Biochemist: How does a nanobody grip a site where greasy and aromatic side chains lie among glutamines, a histidine and arginines? It has to cover the former without stranding the latter. The target is a bacterial VOC family protein.

Target sequence: MATGDFCHIQFSSTDLDKTKTFFTEIFGWTFQDIPGFETYGMFQTPNRLGGGVDVSDRADPPSDQGPILHIEVDDIDATLAKVNEMGGKTVSPKMKISDEFGYAALFLDNVGNRFGLWSA

Starting nanobody: EVQLVESGGGLVQPGGSLRLSCAASGYTESIRFMGWYRQAPGKGREFVAAIVGYAVTLYADSVKGRFTISRDNSKNTVYLQMNSLRAEDTAVYYCAALAQDEPSLAYWGQGTQVTVSS

Predicted starting complex, target first:
């Protein structure tokens, strides 16, 4: 792990099973269970970045404010279609950044967290 | 592949303290979770505390404020500092670990006995 790199990504949800299904089916994340501790889900992204989802009834609800995490995909339009089908929402449709830097979009997951998408 | 060895158990009076250690060996770079479960006589194993990733700590409600989990950055060792011990904390304490790509906890230590009694 290089100093200054992300070592853990964490966000909130109101329904762990909904979040697990959403990110597994759309983005290929994997979730690992903690037996006997039901308010936290561990995940890994395809490039092995680790994270967690906190579903406790503490005060941090899902948010469409603050930092935006962008997820790389092959096809933004296809991904947004899956997002909408699974209870999420398109916030900004596919937009060209430049010939050199590709395309971006914004969406809400199925519990209201905001994320970005990027493709070449 | 990963082996876990607990130590630090013993007999202590109510209100006392103990520090448990769990040393991991083998393919330790794959470990994503290290933590503690306990099993009292006649009961199932219950979650106590864990470190997820580098520094995210999780605690069972029954031990919050009394137990602190920590980790030795130079070694693959986690510690459980148990303060204000009560009779109901009496149990065999097991270290557990979860490695990358494992669907659930795959590695367990042999356990160390903690007895809280006058």
């Amino acid at each position: 792990m290089a100093t200054g790199d992300f070592c853990h990504i964490q966000f909130s949800s109101t329904d762990l099973d909904k979040t697990k299904t959403f990110f597994t089916e759309i983005f290929g994340w994997t979730f690992q269970d903690i037996p006997g501790f039901e308010t936290y889900g561990m995940f890994q992204t395809p490039n092995r970045l680790g994270g967690g989802v906190d579903v406790s009834d503490r005060a941090d609800p899902p948010s469409d404010q603050g930092p935006i995490l962008h997820i790389e995909v092959d096809d933004i339009d296809a991904t947004l279609a899956k997002v909408n089908e699974m209870g999420g929402k398109t916030v900004s449709p596919k937009m060209k950044i430049s010939d050199e830097f590709g395309y971006a979009a914004l969406f809400l997951d199925n519990v209201g967290n905001r994320f970005g998408l990027w493709s070449a | 592949e990963v082996q876990l060895v607990e130590s630090g158990g013993g007999l202590v009076q109510p209100g006392g303290s103990l520090r448990l250690s769990c040393a991991a060996s083998g393919y330790t770079e794959s470990i994503r979770f290290m933590g503690w479960y306990r099993q009292a006589p006649g009961k199932g194993r219950e979650f106590v505390a864990a470190i997820v990733g580098y520094a995210v700590t999780l605690y069972a409600d029954s031990v919050k404020g009394r137990f602190t989990i920590s980790r030795d950055n130079s070694k693959n060792t986690v510690y459980l500092q148990m303060n204000s011990l009560r009779a109901e904390d009496t149990a065999v304490y097991y270290c557990a670990a979860l490695a990358q790509d494992e669907p659930s906890l795959a590695y367990w230590g042999q356990g160390t006995q903690v007895t809280v009694s006058s």

Structural biologist: Every structure and binding effect here is computed, with nothing measured. Numbering runs sequentially along each chain, without an antibody scheme. Initially, binder F33, F47, V52 and L58 cover a hydrophobic patch formed by target I34, F37, Y40 and M42, while binder D101 pairs with target R48.

Biochemist: The first round changes F to L at position 33, Y to W at position 54 and L to R at position 98. What happens?

Structural biologist: Predicted binding is essentially unchanged, so the starting design remains the incumbent, our best so far. Binder L33 still meets target I34 and M42, but W54 loses the tyrosine's packing on target M1 and C7. Binder R98 trades target M42 for a hydrogen bond to the target D33 backbone. Gains and losses may cancel.

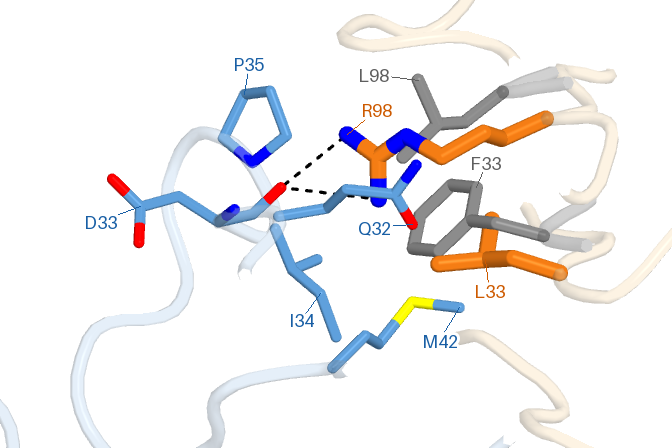
L to R at position 98 and F to L at position 33, with old side chains gray, new ones orange, and target Q32, D33, I34, P35 and M42 blue. These views use one predicted model apiece and draw its polar contacts as dashes; the discussion ignores those that don't recur across predictions.

Biochemist: What about L to M at position 98 alone, in CDR3?

Structural biologist: The modelled interface improves, and M98 is carried forward. Both side chains rest against target Q32 and M42, so the partners don't explain the gain. Perhaps unbranched, flexible methionine fits that surface more comfortably.

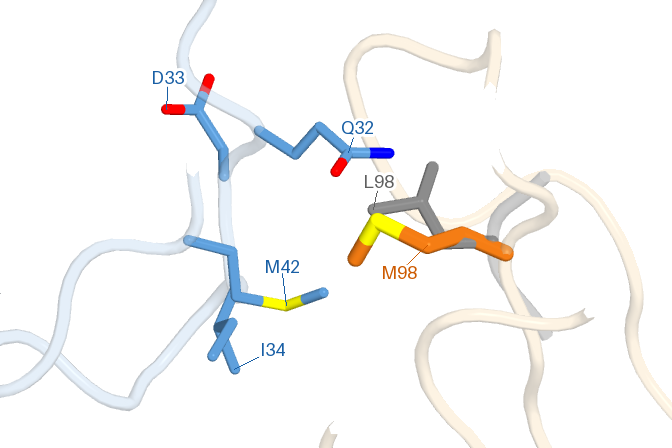
L to M at position 98, beside target Q32, D33, I34 and M42.

Biochemist: And R to N at position 32, G to D at position 53 and A to D at position 99?

Structural biologist: Predicted binding is stronger, giving a new incumbent. In CDR1, binder N32 keeps the arginine's hydrogen bond to target Q32 and its packing on M42, but gives up bonds to the target backbone. In CDR2, D53 hydrogen-bonds to target H8, where glycine had no lasting contact. Binder D99 retains the backbone bond to target Q32. Pairing a carboxylate with histidine plausibly helps, though the substitutions share the credit.

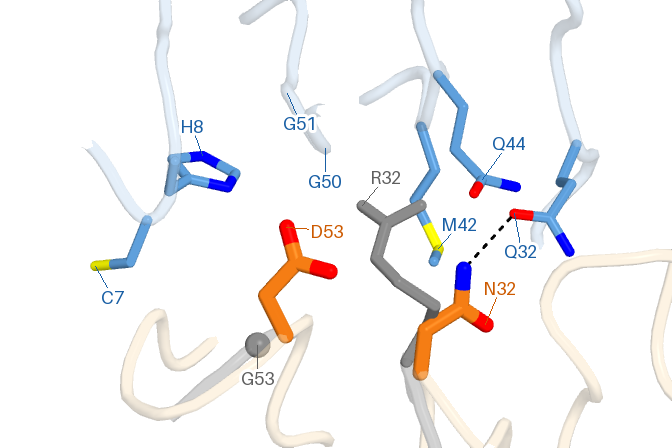
R to N at position 32 and G to D at position 53, near target H8, Q32, M42 and G51.

Biochemist: Next come F to E at position 33, M to N at position 98 and D to Q at position 101. How do they fare?

Structural biologist: The modelled interface deteriorates sharply, and they are dropped. Binder E33 loses target I34, N98 leaves target Q32 and only grazes D33, and neutral Q101 cannot keep the salt bridge to target R48. Putting charge on a greasy patch while removing an ion pair probably costs on both fronts.

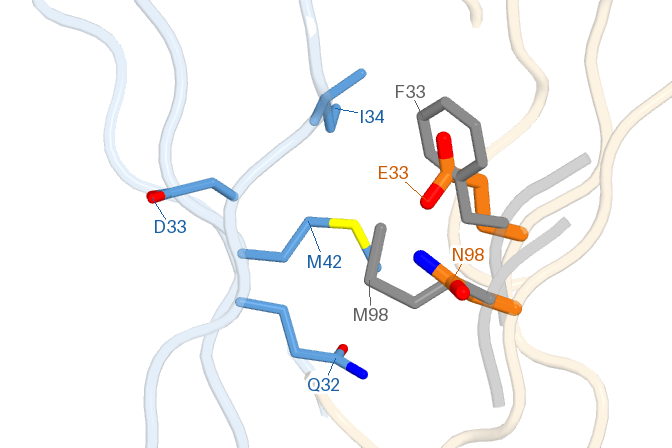
F to E at position 33 and M to N at position 98, near target Q32, D33, I34 and M42.

Biochemist: What does L to V at position 58 do?

Structural biologist: It is predicted to destabilize the complex, so leucine stays. This CDR2 side chain touches target F37 and Y40 either way, but the shorter, beta-branched valine probably fits those rings less snugly.

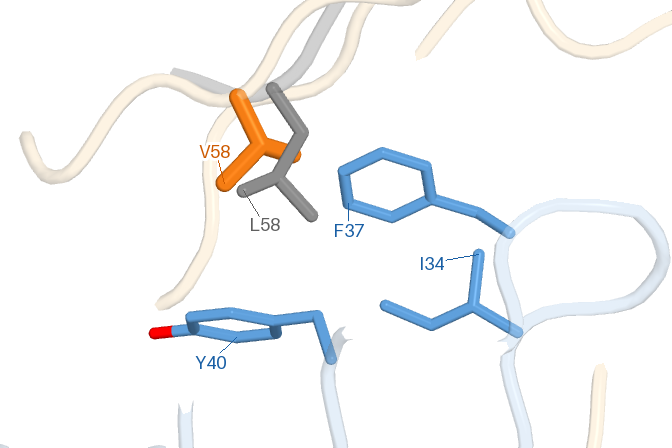
L to V at position 58, with target I34, F37 and Y40.

Biochemist: And P to I at position 103, in CDR3?

Structural biologist: The predicted effect is neutral, and the incumbent stands. Either residue hydrogen-bonds to target D33 backbone to backbone, which may explain why the side chain matters little.

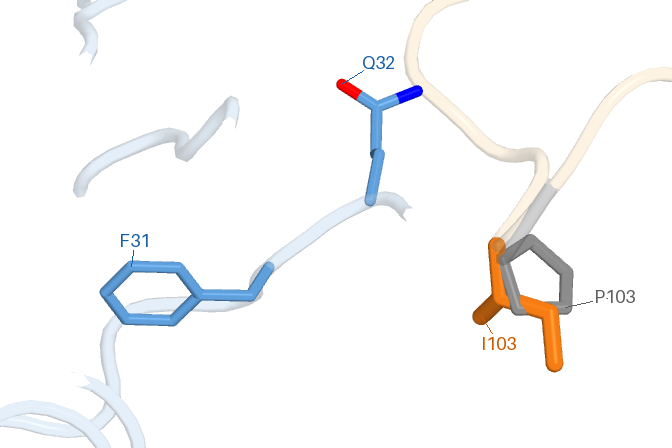
P to I at position 103, near target F31 and Q32.

Biochemist: Suppose we change A to V at position 55, E to T at position 102 and A to V at position 106?

Structural biologist: The predicted effect is positive, and all three enter the incumbent. Neither alanine had a stable contact, whereas binder V55 lies against target H8 and V106 against target P35. Binder T102 loses the backbone bond to target Q32, and M98 shifts from target Q32 onto I34 and M42. Added nonpolar coverage may outweigh the lost bonding, but no substitution is isolated.

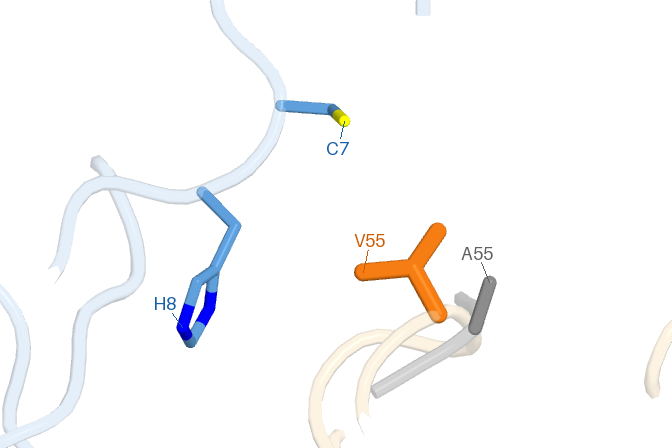
A to V at position 55, beside target C7 and H8.

Biochemist: How about Y to L at position 59?

Structural biologist: Predicted binding holds level, so tyrosine is kept. Both residues merely brush target F37, suggesting that this position lies at the margin of the interface.

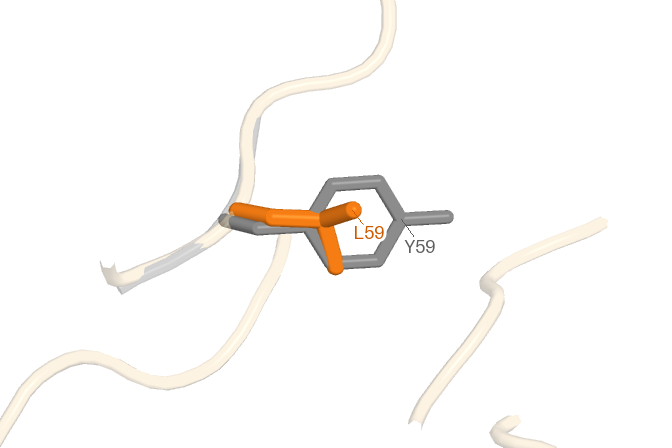
Y to L at position 59, with no target residue close enough to draw.

Biochemist: What follows from V to K at position 56, D to Y at position 99 and D to W at position 101?

Structural biologist: Predicted binding is much weaker, and the set is discarded. Binder K56 keeps target H8 and Y40 and adds a hydrogen bond to Q10, while Y99 preserves the backbone bond. But W101 only leans on target R48, where aspartate balanced its charge, and binder V52 loses target Y40. The missing salt bridge is a likely contributor, and the new hydrogen bond doesn't rescue the design.

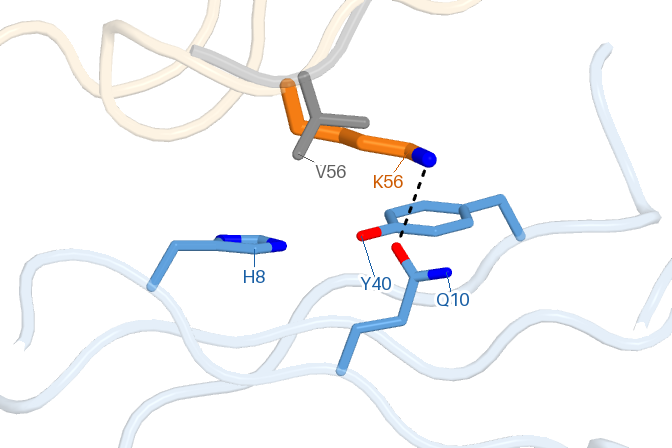
V to K at position 56, with target H8, Q10 and Y40.

Biochemist: Now F to Y at position 33, Y to G at position 59 and D to E at position 99?

Structural biologist: The modelled interface deteriorates, so none is adopted. Binder Y33 still covers target I34 and M42, G59 still skims target F37, and E99 keeps the backbone bond to target Q32. These contacts leave the loss unexplained.

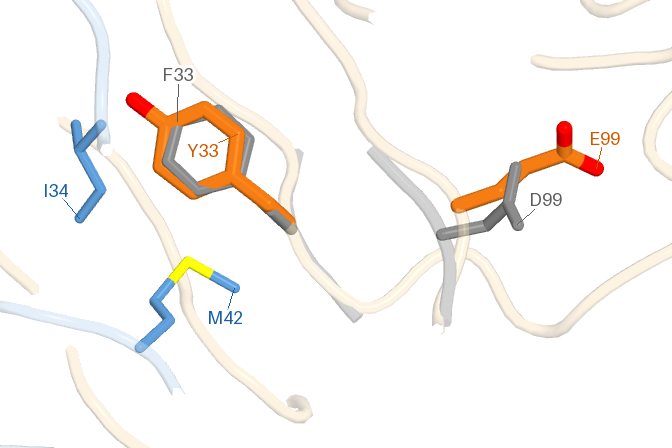
F to Y at position 33 and D to E at position 99, with target I34 and M42.

Biochemist: What of F to M at position 33, L to I at position 58 and V to K at position 106?

Structural biologist: Together they are predicted to destabilize the complex, and the incumbent remains. Binder M33 and I58 keep their hydrophobic partners, but K106 abandons target P35, and binder D53 and Q100 lose bonds to the target backbone. Lysine may suit a proline ring poorly, and isoleucine's beta branch may fit awkwardly at 58, as suspected for valine.

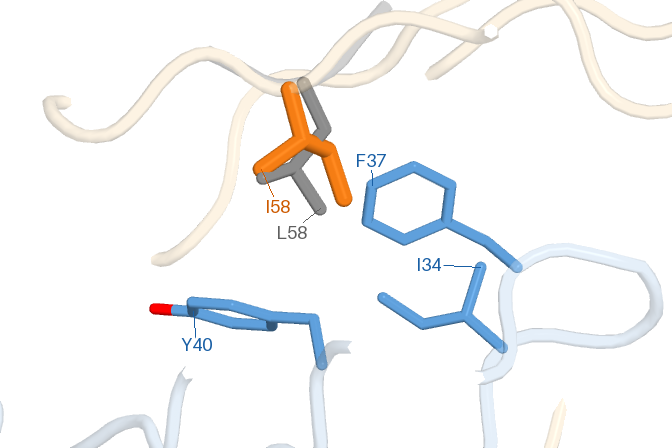
L to I at position 58, with target I34, F37 and Y40.

Biochemist: And D to E at position 99 by itself?

Structural biologist: The predicted effect is negative, so aspartate stays. The backbone bond to target Q32 survives, but neighboring binder Q100 loses its backbone bond to target Q44. The longer acid may unsettle the loop, and could account for some of the loss when it accompanied Y33 and G59.

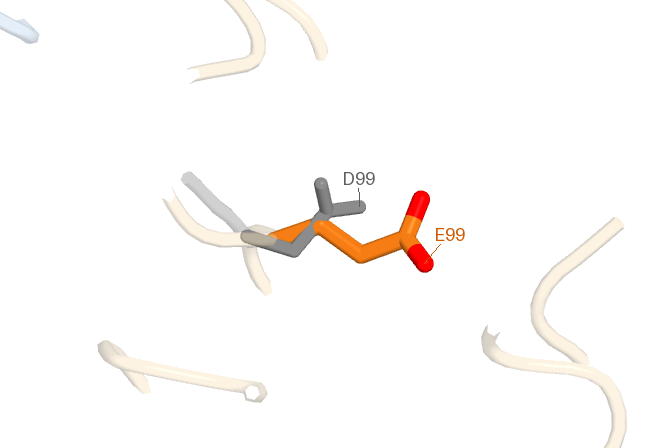
D to E at position 99, with no target residue near enough to show.

Biochemist: Take F to I at position 33, V to F at position 52 and V to F at position 56. What then?

Structural biologist: The modelled interface deteriorates badly, and they are rejected. Binder I33 exchanges target I34 for Q32. Binder F52 leaves target Y40 and reaches H8 and G50, F56 extends onto target M42, and D53 loses its hold on target H8. The rings seem to crowd a region that valines filled adequately, displacing a polar interaction.

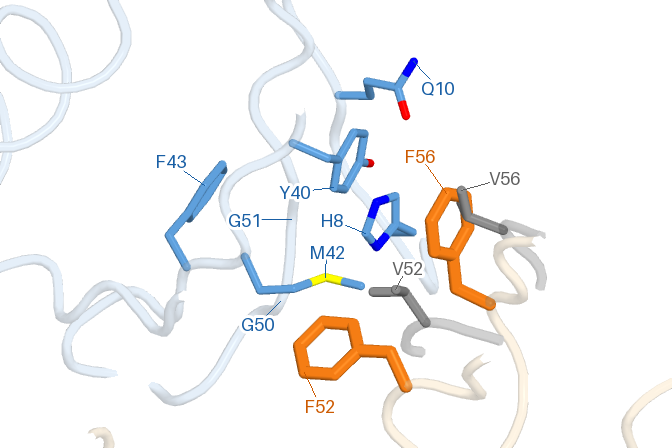
V to F at positions 52 and 56, among target H8, Y40, M42 and G50.

Biochemist: What about D to E at position 53, T to I at position 57 and V to I at position 106?

Structural biologist: Predicted binding is weaker, leaving the incumbent in place. Binder E53 still bonds to target H8 but no longer to the G51 backbone, so aspartate's length may be needed to satisfy both. Binder position 57 stays clear of the target, and I106 keeps target P35. Binder V52 and M98 also lose some packing, so the blame is uncertain.

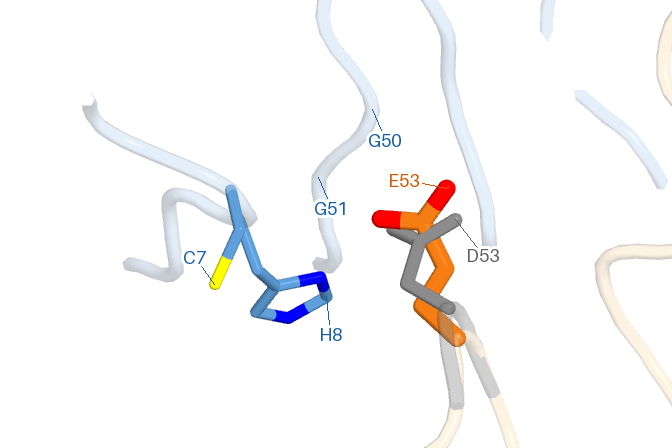
D to E at position 53, near target C7, H8, G50 and G51.

Biochemist: And D to M at position 99?

Structural biologist: Predicted binding hardly moves, and D99 is retained. The backbone bond to target Q32 persists, and the charge appears dispensable. Methionine is long too, so length alone cannot explain the glutamate result.

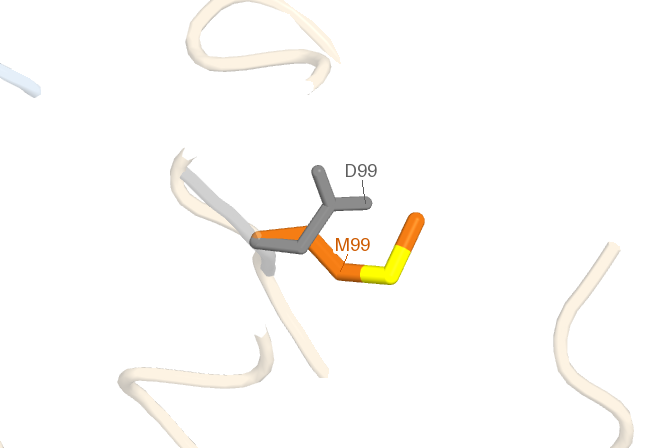
D to M at position 99, with no target residue within drawing range.

Biochemist: How do N to W at position 32, F to Y at position 33 and M to Y at position 98 turn out?

Structural biologist: The predicted effect is strongly negative, and they are set aside. Binder W32 spreads over target F43 and Q44 but forfeits the hydrogen bond to target Q32. Binder Y98 bonds to that glutamine instead while losing target I34, and Y33 keeps its partners. Binder D53 and D99 lose their bonds to target G51 and Q32, suggesting that the added bulk pushes the loops out of position.

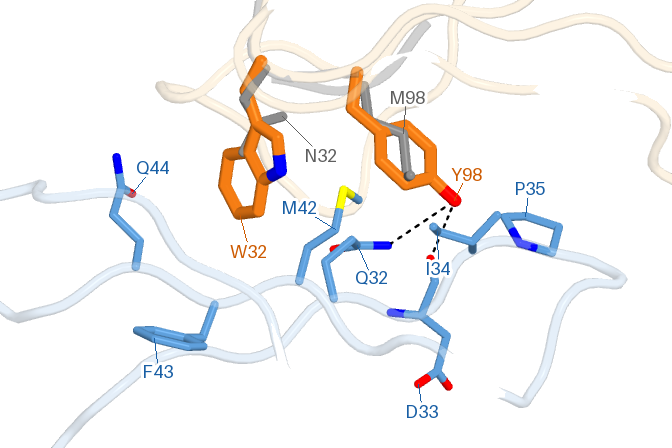
N to W at position 32 and M to Y at position 98, around target Q32, I34, M42, F43 and Q44.

Biochemist: What does D to T at position 99 give?

Structural biologist: The modelled interface is about as good as before, so the incumbent holds. Threonine makes the same backbone bond to target Q32, again suggesting that this contact needs no particular side chain.

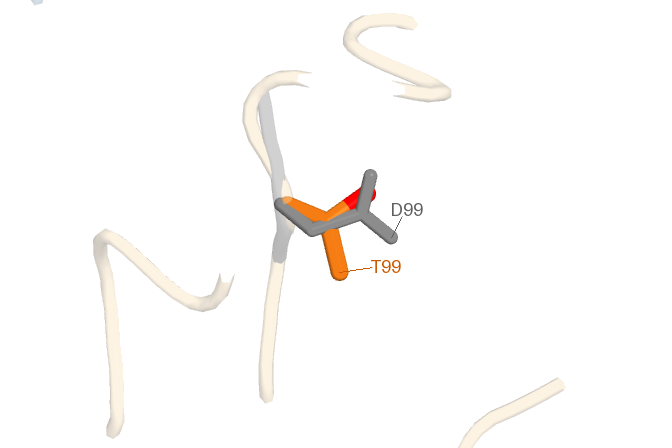
D to T at position 99, with no target residue close enough to appear.

Biochemist: Which design comes out on top?

Structural biologist: The one carrying N32, D53, V55, M98, D99, T102 and V106. Its predicted binding is much stronger than the starting design's, and its interface is modelled with confidence.

Final nanobody: EVQLVESGGGLVQPGGSLRLSCAASGYTESINFMGWYRQAPGKGREFVAAIVDYVVTLYADSVKGRFTISRDNSKNTVYLQMNSLRAEDTAVYYCAAMDQDTPSLVYWGQGTQVTVSS

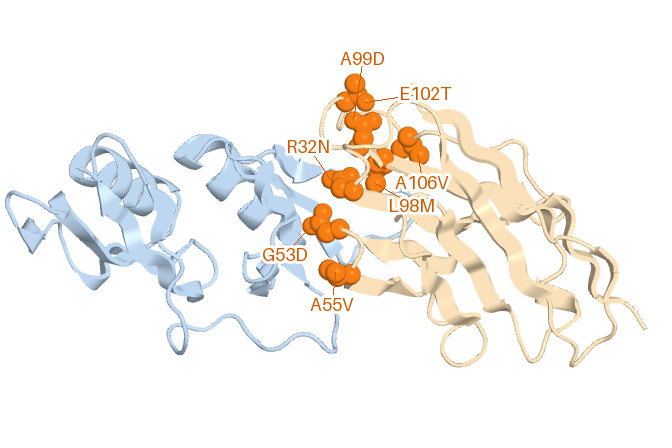
The whole final complex, with the target pale blue, the binder pale orange and side chains that differ from the start as orange spheres.

Biochemist: So what does this target want from a binder?

Structural biologist: The predictions favor closely fitted hydrophobic coverage bordered by short polar side chains. Binder F33 and flexible M98 cover target I34 and M42, F47 and L58 meet target F37, and compact valines at 52, 55, 56 and 106 cover target Y40, H8 and P35. Around them, binder N32 bonds to target Q32, Y37 to the target P35 backbone, D53 to target H8 and G51, and Q100 to target Q44 and R48, while D101 supplies the counter-charge for that arginine.

The clearest things to avoid are valine at binder position 58 and glutamate at 99, although 99 tolerates other residues. On less direct evidence, from combined substitutions, the predictions also disfavor charge at 33 or 106, losing the acid at 101, lengthening it at 53, and large rings at 32, 52, 56 or 98.